Fitting a nanobody to Arenibacter pyruvate kinase

How can a binder cover aromatic rings and greasy side chains while also satisfying the polar groups scattered among them? That is the problem posed by this site of strands and loops on pyruvate kinase from Arenibacter. Burying nonpolar surface is generally favorable, but a polar group stripped of its water needs a new partner.

The target sequence, which may be a single domain, is: MEDLKVGDKLYNVSQNGFGDFYRYSFSEVVRLTKTLAILDNGVRLRNKPVKSLINYEIGYALATNRWVYWHMVSNEILRRAEKENEVIAIHDWFGDRSFNFLEKTMIYNLFKEKGIL

The starting nanobody is: EVQLVESGGGLVQPGGSLTLSCAASGSTISGYSMAWYRQAPGKKRELVAGIASDGDTDYADSVKGRFTISRDNAKNSVYLQMNSLRAEDTAVYYCAVGSRILNVFSHWGQGTLVTVSS

Structure prediction before any mutation:
């Protein structure tokens, strides 16, 4: 594992709530300083690869938090993220909406039809 | 699957002490990082202290010098010694174990309430 360079693609996993959903965030290195890599989303990483304190995989710690890491993207991670992001897109859609009475009635009736209620 | 149960919370006066315990079951905590988080009403859940599998520790600035995290792998348990408690330490405290797959604290206990009040 080597120092980051401009164009390297990285990911981070964050947890929504108490383990309900895991959100995969993706970014890429747009600038380097002597000690940091700056991502296109504004995240600042230490450019020294280290073993994560959590899973012992090589990663790049946040400049200010040694318990948060970004890692190089792989095809396995992309597949996992696609699966999880589908689930979280549904969650976000519900979280961003207010449902009127008619919509609530339709949802309730569907759940009743499916035996969920 | 690992299950975490916190205990030791309660009502304590400012300046007092409490010891929180986190008992793990269903899997060993050996080889995993553990942490204590807390959440006060209306606030985001925040890291209090973390302990790596090798015993390396780190603390939130707000608790350094007052709180000590420790682990006992033989008892499959993690502890938080809280000294010199302040009103701002009032929160629900959660124990967490790190996921080696996800590289995030992923499994949580139910929480134990600590209230610091006169």
């Amino acid at each position: 594992m080597e120092d980051l360079k401009v164009g390297d693609k990285l990911y981070n996993v964050s947890q929504n709530g108490f383990g309900d959903f895991y959100r995969y965030s993706f970014s890429e290195v747009v600038r380097l300083t002597k000690t940091l890599a700056i991502l296109d989303n504004g995240v600042r990483l230490r450019n020294k690869p280290v073993k994560s304190l959590i899973n012992y995989e090589i990663g790049y710690a946040l400049a200010t938090n040694r318990w948060v890491y970004w890692h190089m993207v792989s095809n396995e991670i992309l597949r996992r993220a696609e699966k999880e992001n589908e689930v979280i897109a549904i969650h976000d859609w519900f979280g961003d909406r207010s449902f009127n009475f008619l919509e609530k009635t339709m949802i309730y009736n569907l759940f009743k039809e499916k035996g969920i209620l | 699957e690992v299950q975490l149960v916190e205990s030791g919370g309660g009502l304590v006066q400012p300046g007092g002490s409490l010891t929180l315990s986190c008992a793990a079951s269903g899997s060993t905590i050996s080889g995993y990082s553990m942490a204590w988080y807390r959440q006060a009403p209306g606030k985001k859940r925040e890291l209090v202290a973390g302990i790596a599998s090798d015993g390396d520790t780190d603390y939130a600035d707000s608790v350094k010098g007052r709180f000590t995290i420790s682990r006992d792998n033989a008892k499959n348990s993690v502890y938080l010694q809280m000294n010199s408690l302040r009103a701002e330490d009032t929160a629900v405290y959660y124990c967490a174990v790190g996921s080696r797959i996800l590289n995030v604290f992923s499994h949580w206990g139910q929480g134990t309430l600590v209230t610091v009040s006169s």

Numbering runs sequentially along each chain, without an antibody scheme, and CDR1 to CDR3 are the nanobody's variable loops. All structures here are models, so every effect on binding is a prediction rather than a measurement. Each mutant is made from and compared with the working design, the best one so far.

Would you expect G31F, in CDR1, to help the nanobody engage the target?

Result: No, predicted engagement is about the same. Neither glycine nor phenylalanine keeps a steady contact with the target, so the added ring apparently has nothing to cover. We keep G31.

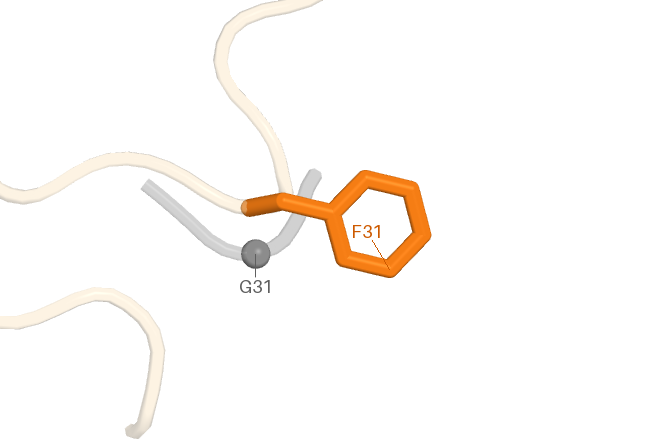
G31F is shown with the old residue gray and the new one orange; target residues, blue in close-ups, are too distant to be drawn here. Each close-up shows one of several predicted models, with close polar atoms joined by dashes; only those that persist from model to model count as bonds in the text.

Need we worry about what S33L, also in CDR1, does to binding?

Result: Yes, binding is predicted to worsen greatly. S33 hydrogen-bonds to the backbone of target L53, whereas the mutant cannot be placed reliably on the target. Leucine may be too bulky so near that loop, and we set it aside.

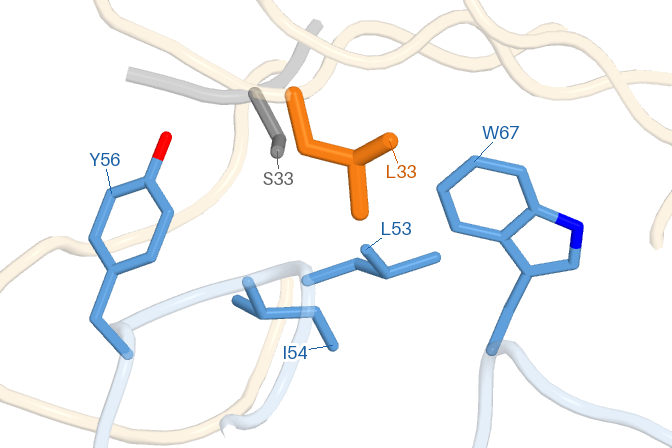
S33L is shown with target L53, I54, Y56 and W67.

Should D58L, in CDR2, count as a gain-of-binding mutation?

Result: No, it is computed to be neutral. D58 rests against target R66 and W67, while leucine keeps only W67. The backbone of binder T57 gains a hydrogen bond to target R66, but binder N103 and S106 each lose one. The changes may cancel, and D58 stays.

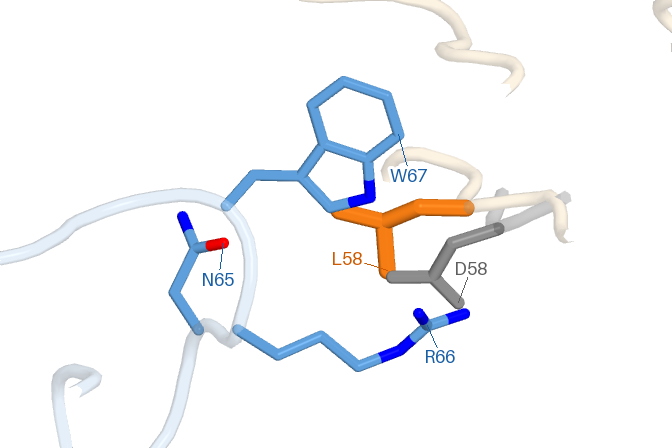
D58L is shown with target N65, R66 and W67.

Does G98L, in CDR3, make a weaker or a stronger partner?

Result: Much weaker, the prediction says. G98 only grazes target I54, and with leucine no dependable complex emerges. Glycine's small size or backbone freedom may be needed to shape the loop, so we retain it.

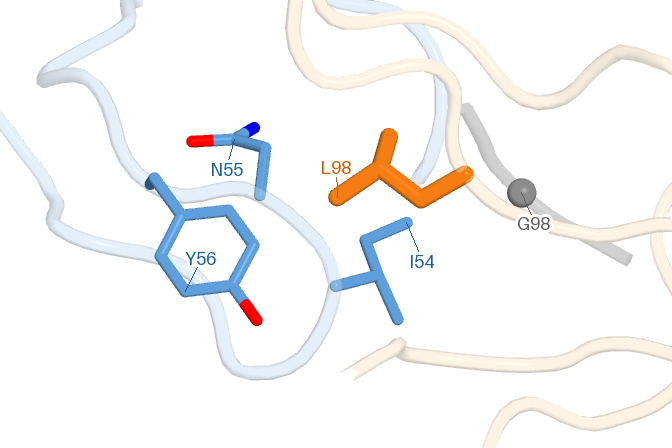
G98L is shown with target I54, N55 and Y56.

What does L102T, in CDR3, do to binding strength?

Result: Modeled strength is essentially unaffected. Both leucine and threonine lie against target Y22, suggesting that a smaller, partly polar side chain can serve this ring equally well. The working design keeps leucine.

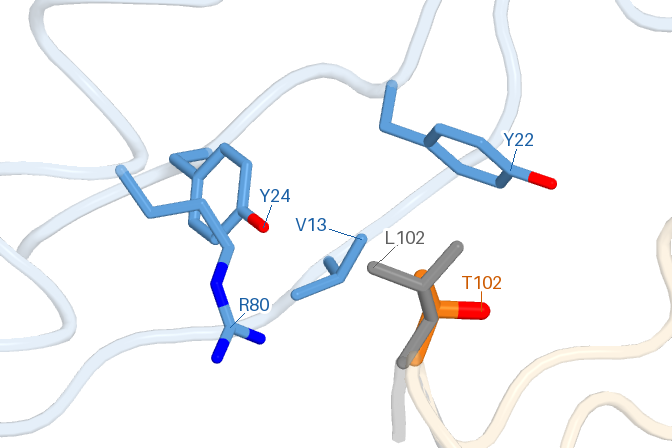
L102T is shown with target V13, Y22, Y24 and R80.

Would you expect N103R, next along the loop, to help engagement?

Result: No, it is predicted to hinder it severely. N103 hydrogen-bonds to target S52 and H71 and sits against N55. The mutant has no trustworthy placement, and long, charged arginine probably cannot fit where the short amide does. N103 stays.

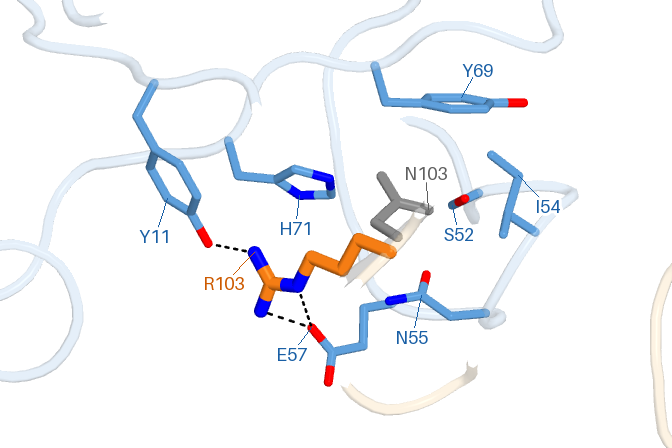
N103R is shown with target residues including S52, N55, Y69 and H71.

Is there cause for concern in pairing G98R with R100Y in CDR3?

Result: Yes, computed binding is far worse, and we drop the pair. In the working design, G98 brushes target I54, while R100 lies against target N55 and Y56 and hydrogen-bonds to N55 through its backbone. The mutant's position is uncertain. G98L makes the loss of glycine a suspect, but the two mutations are not separated here.

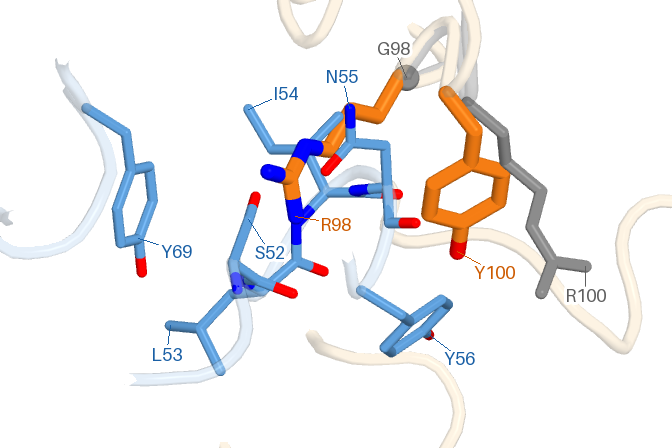
G98R and R100Y are laid onto the earlier design's pose, with target residues including I54, N55 and Y56.

Does R100P qualify as a gain of binding?

Result: No, predicted binding is neutral. Proline, which lacks a backbone NH, loses the hydrogen bond to target N55 and the packing on Y56, leaving only a light touch on N55. Arginine's contacts therefore seem dispensable, although with nothing gained we keep R100.

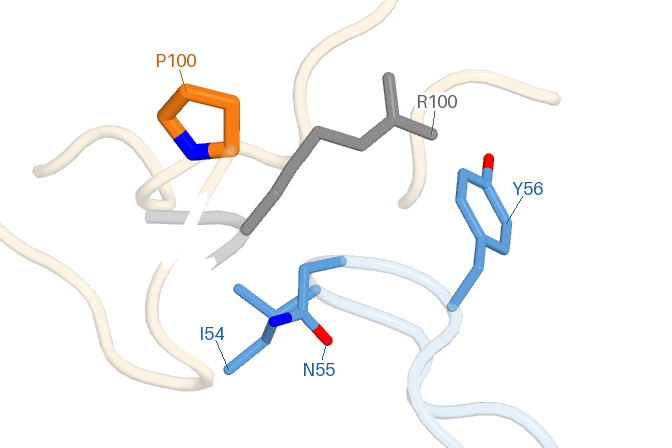
R100P is shown with target I54, N55 and Y56.

Is the CDR3 mutant carrying R100N and V104P a weaker or a stronger partner?

Result: Far weaker, by computation, so neither mutation is kept. Beforehand, R100 meets target N55 and Y56, and V104 covers target V13 and Y22; afterward, no reliable arrangement is found. Since position 100 tolerates even proline, a backbone distorted at 104 is a plausible cause, though V104P is not tested alone.

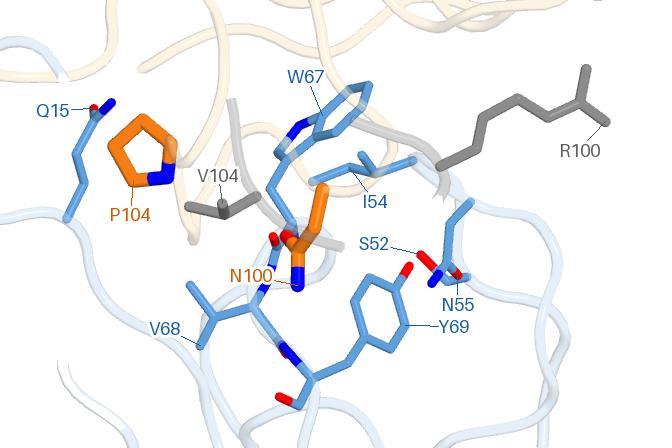
R100N and V104P are laid onto the earlier design's pose, with target residues including Q15, I54, N55 and W67.

How does I101V, in CDR3, affect binding strength?

Result: Predicted strength hardly moves. Isoleucine just reaches target N55 and R80, and valine just reaches N55. Trimming a carbon from so marginal a contact presumably exposes little surface. I101 remains.

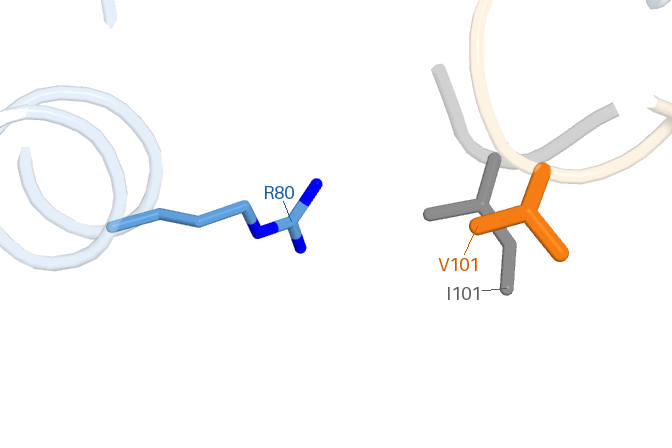
I101V is shown with target R80.

Would you expect S99T, in CDR3, to aid engagement?

Result: No, it is expected to hinder it. S99 only skims target I54 and N55, yet the threonine mutant cannot be positioned with confidence. Those contacts explain little, though a branched side chain might crowd the loop. We discard it.

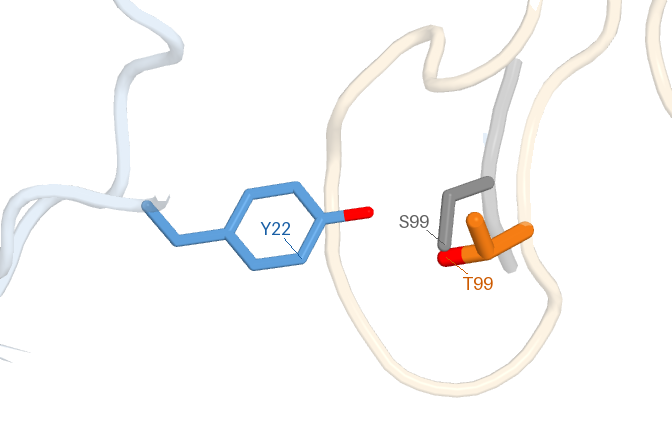
S99T is shown with target Y22.

Should we worry about reversing a charge with R100D?

Result: No, the model leaves binding about where it is. Aspartate retains only a faint contact with target N55, while the backbone of binder I101 picks up a hydrogen bond to that residue. Positive charge seems unnecessary here, but the working design is unchanged.

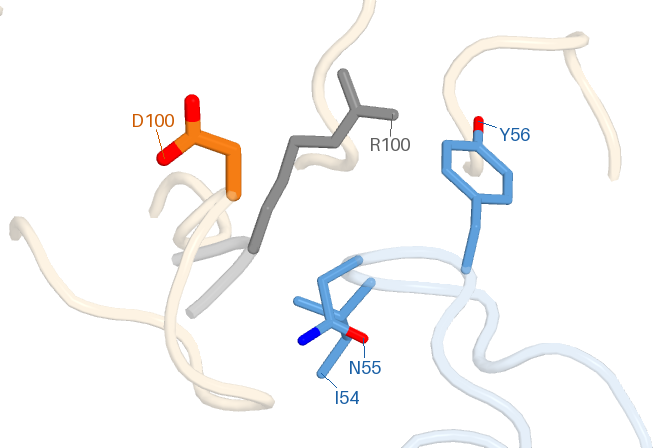
R100D is shown with target I54, N55 and Y56.

Should S99D be considered a gain-of-binding mutation?

Result: Yes, it gains predicted binding and enters the working design. Serine lightly touches target I54 and N55, and aspartate lightly touches Y22 and I54. Such slight contacts do not explain the gain; an effect on the shape of CDR3 is one possibility.

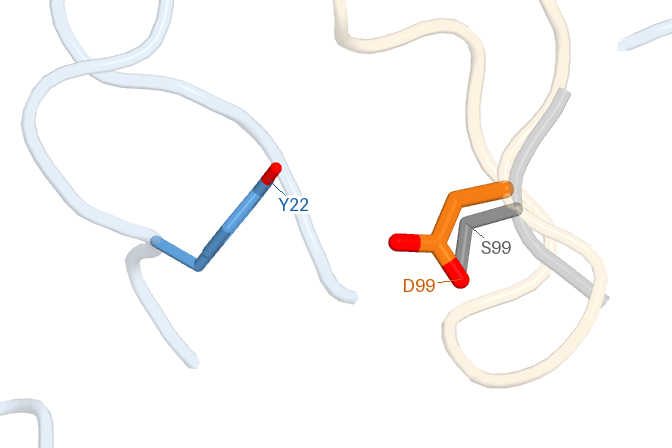
S99D is shown with target Y22.

Does adding S33A give a weaker or a stronger partner?

Result: Stronger, as modeled, and we carry it forward. Serine's hydrogen bond to the backbone of target L53 gives way to alanine packing against I54, and binder N103 now also rests on target Y69 and H71. Recall how leucine fares here: this spot seems to welcome a nonpolar group only if it is small.

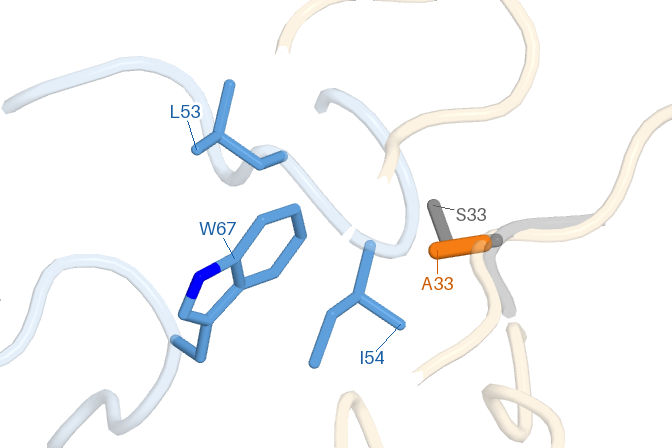
S33A is shown with target L53, I54 and W67.

What is the impact of A52Y, in CDR2, on binding strength?

Result: Computed strength falls sharply. Alanine grazes target L53, Y56 and W67, whereas tyrosine presses against L53. Binder D58 gains a salt bridge to target R66, among other new contacts, but binder R100 and N103 lose their hold on target N55. The large ring may shift how the nanobody sits, so A52 stays.

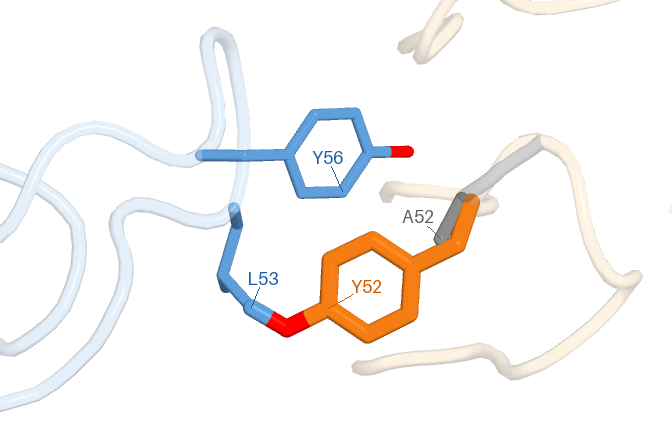
A52Y is shown with target L53 and Y56, the old binder laid onto the new pose.

Would you expect D56L in CDR2, together with V104L in CDR3, to help engagement?

Result: Yes, the pair is predicted to help, and both join the working design. D56, which forms a salt bridge with target R66 in the starting model, by now only brushes L53 and W67; leucine settles against L53. At 104, valine's contact with target V13 gives way to leucine's with S14, Q15 and Y22. Binder S106 gains a backbone hydrogen bond to target Q15, while binder L102 and N103 lose some packing. Better coverage by nonpolar side chains is a reasonable inference, but neither mutation can take the credit alone.

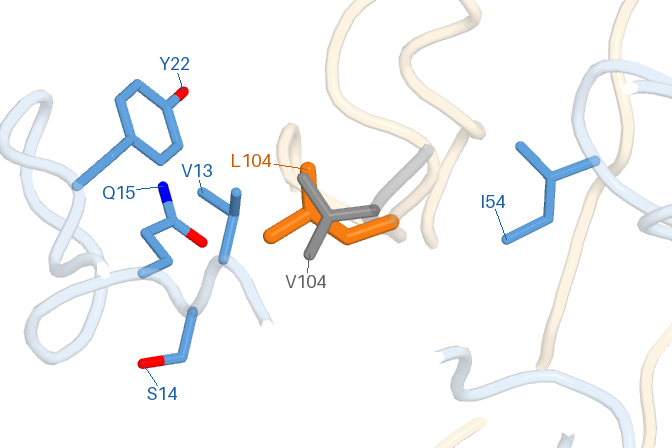
V104L is shown with target V13, S14, Q15, Y22 and I54.

Need S53P, in CDR2, concern us?

Result: No, predicted binding is left much the same. Serine's hydrogen bond to target Y56 becomes proline packing on that residue, and the backbone of binder D54 supplies a new hydrogen bond to it. The trade appears even, and we keep S53.

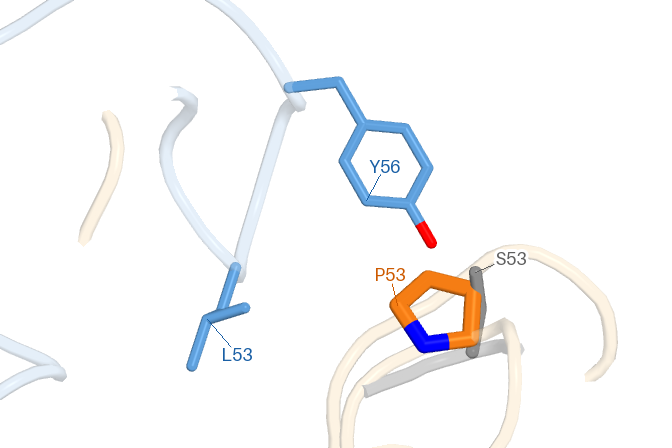
S53P is shown with target L53 and Y56.

The best design overall thus carries S33A, D56L, S99D and V104L. It is predicted to bind far better than the start, with moderate confidence in its modeled interface.

Its sequence is: EVQLVESGGGLVQPGGSLTLSCAASGSTISGYAMAWYRQAPGKKRELVAGIASDGLTDYADSVKGRFTISRDNAKNSVYLQMNSLRAEDTAVYYCAVGDRILNLFSHWGQGTLVTVSS

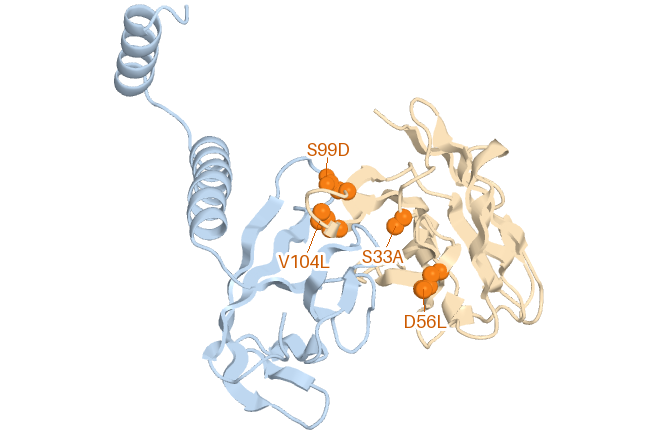
The whole final complex is shown with the target pale blue, the binder pale orange and the side chains that differ from the start as orange spheres.

What, then, does this target want from a binder? The predictions favor nonpolar cover for its greasy loop residues: small A33 on target I54, F105 on target I54 and W67, and framework L47 on target W67. They favor leucines at binder 56 and 104, tested together, facing target L53 and the strand surface around Q15 and Y22. Framework R45, Y94 and W108 surround target F18, although these positions, like 47 and 105, are never varied. Polar partners complete the fit, with the short amide of N103 bonding to target S52 and H71, and W108 and the S106 backbone bonding to target Q15.

The predictions also favor glycine at binder 98 and aspartate over serine or threonine at 99, while positions 31, 53, 58, 100, 101 and 102 tolerate the single mutations tried. They disfavor bulk at 33, 52 and 98, arginine at 103 and, less certainly, proline at 104.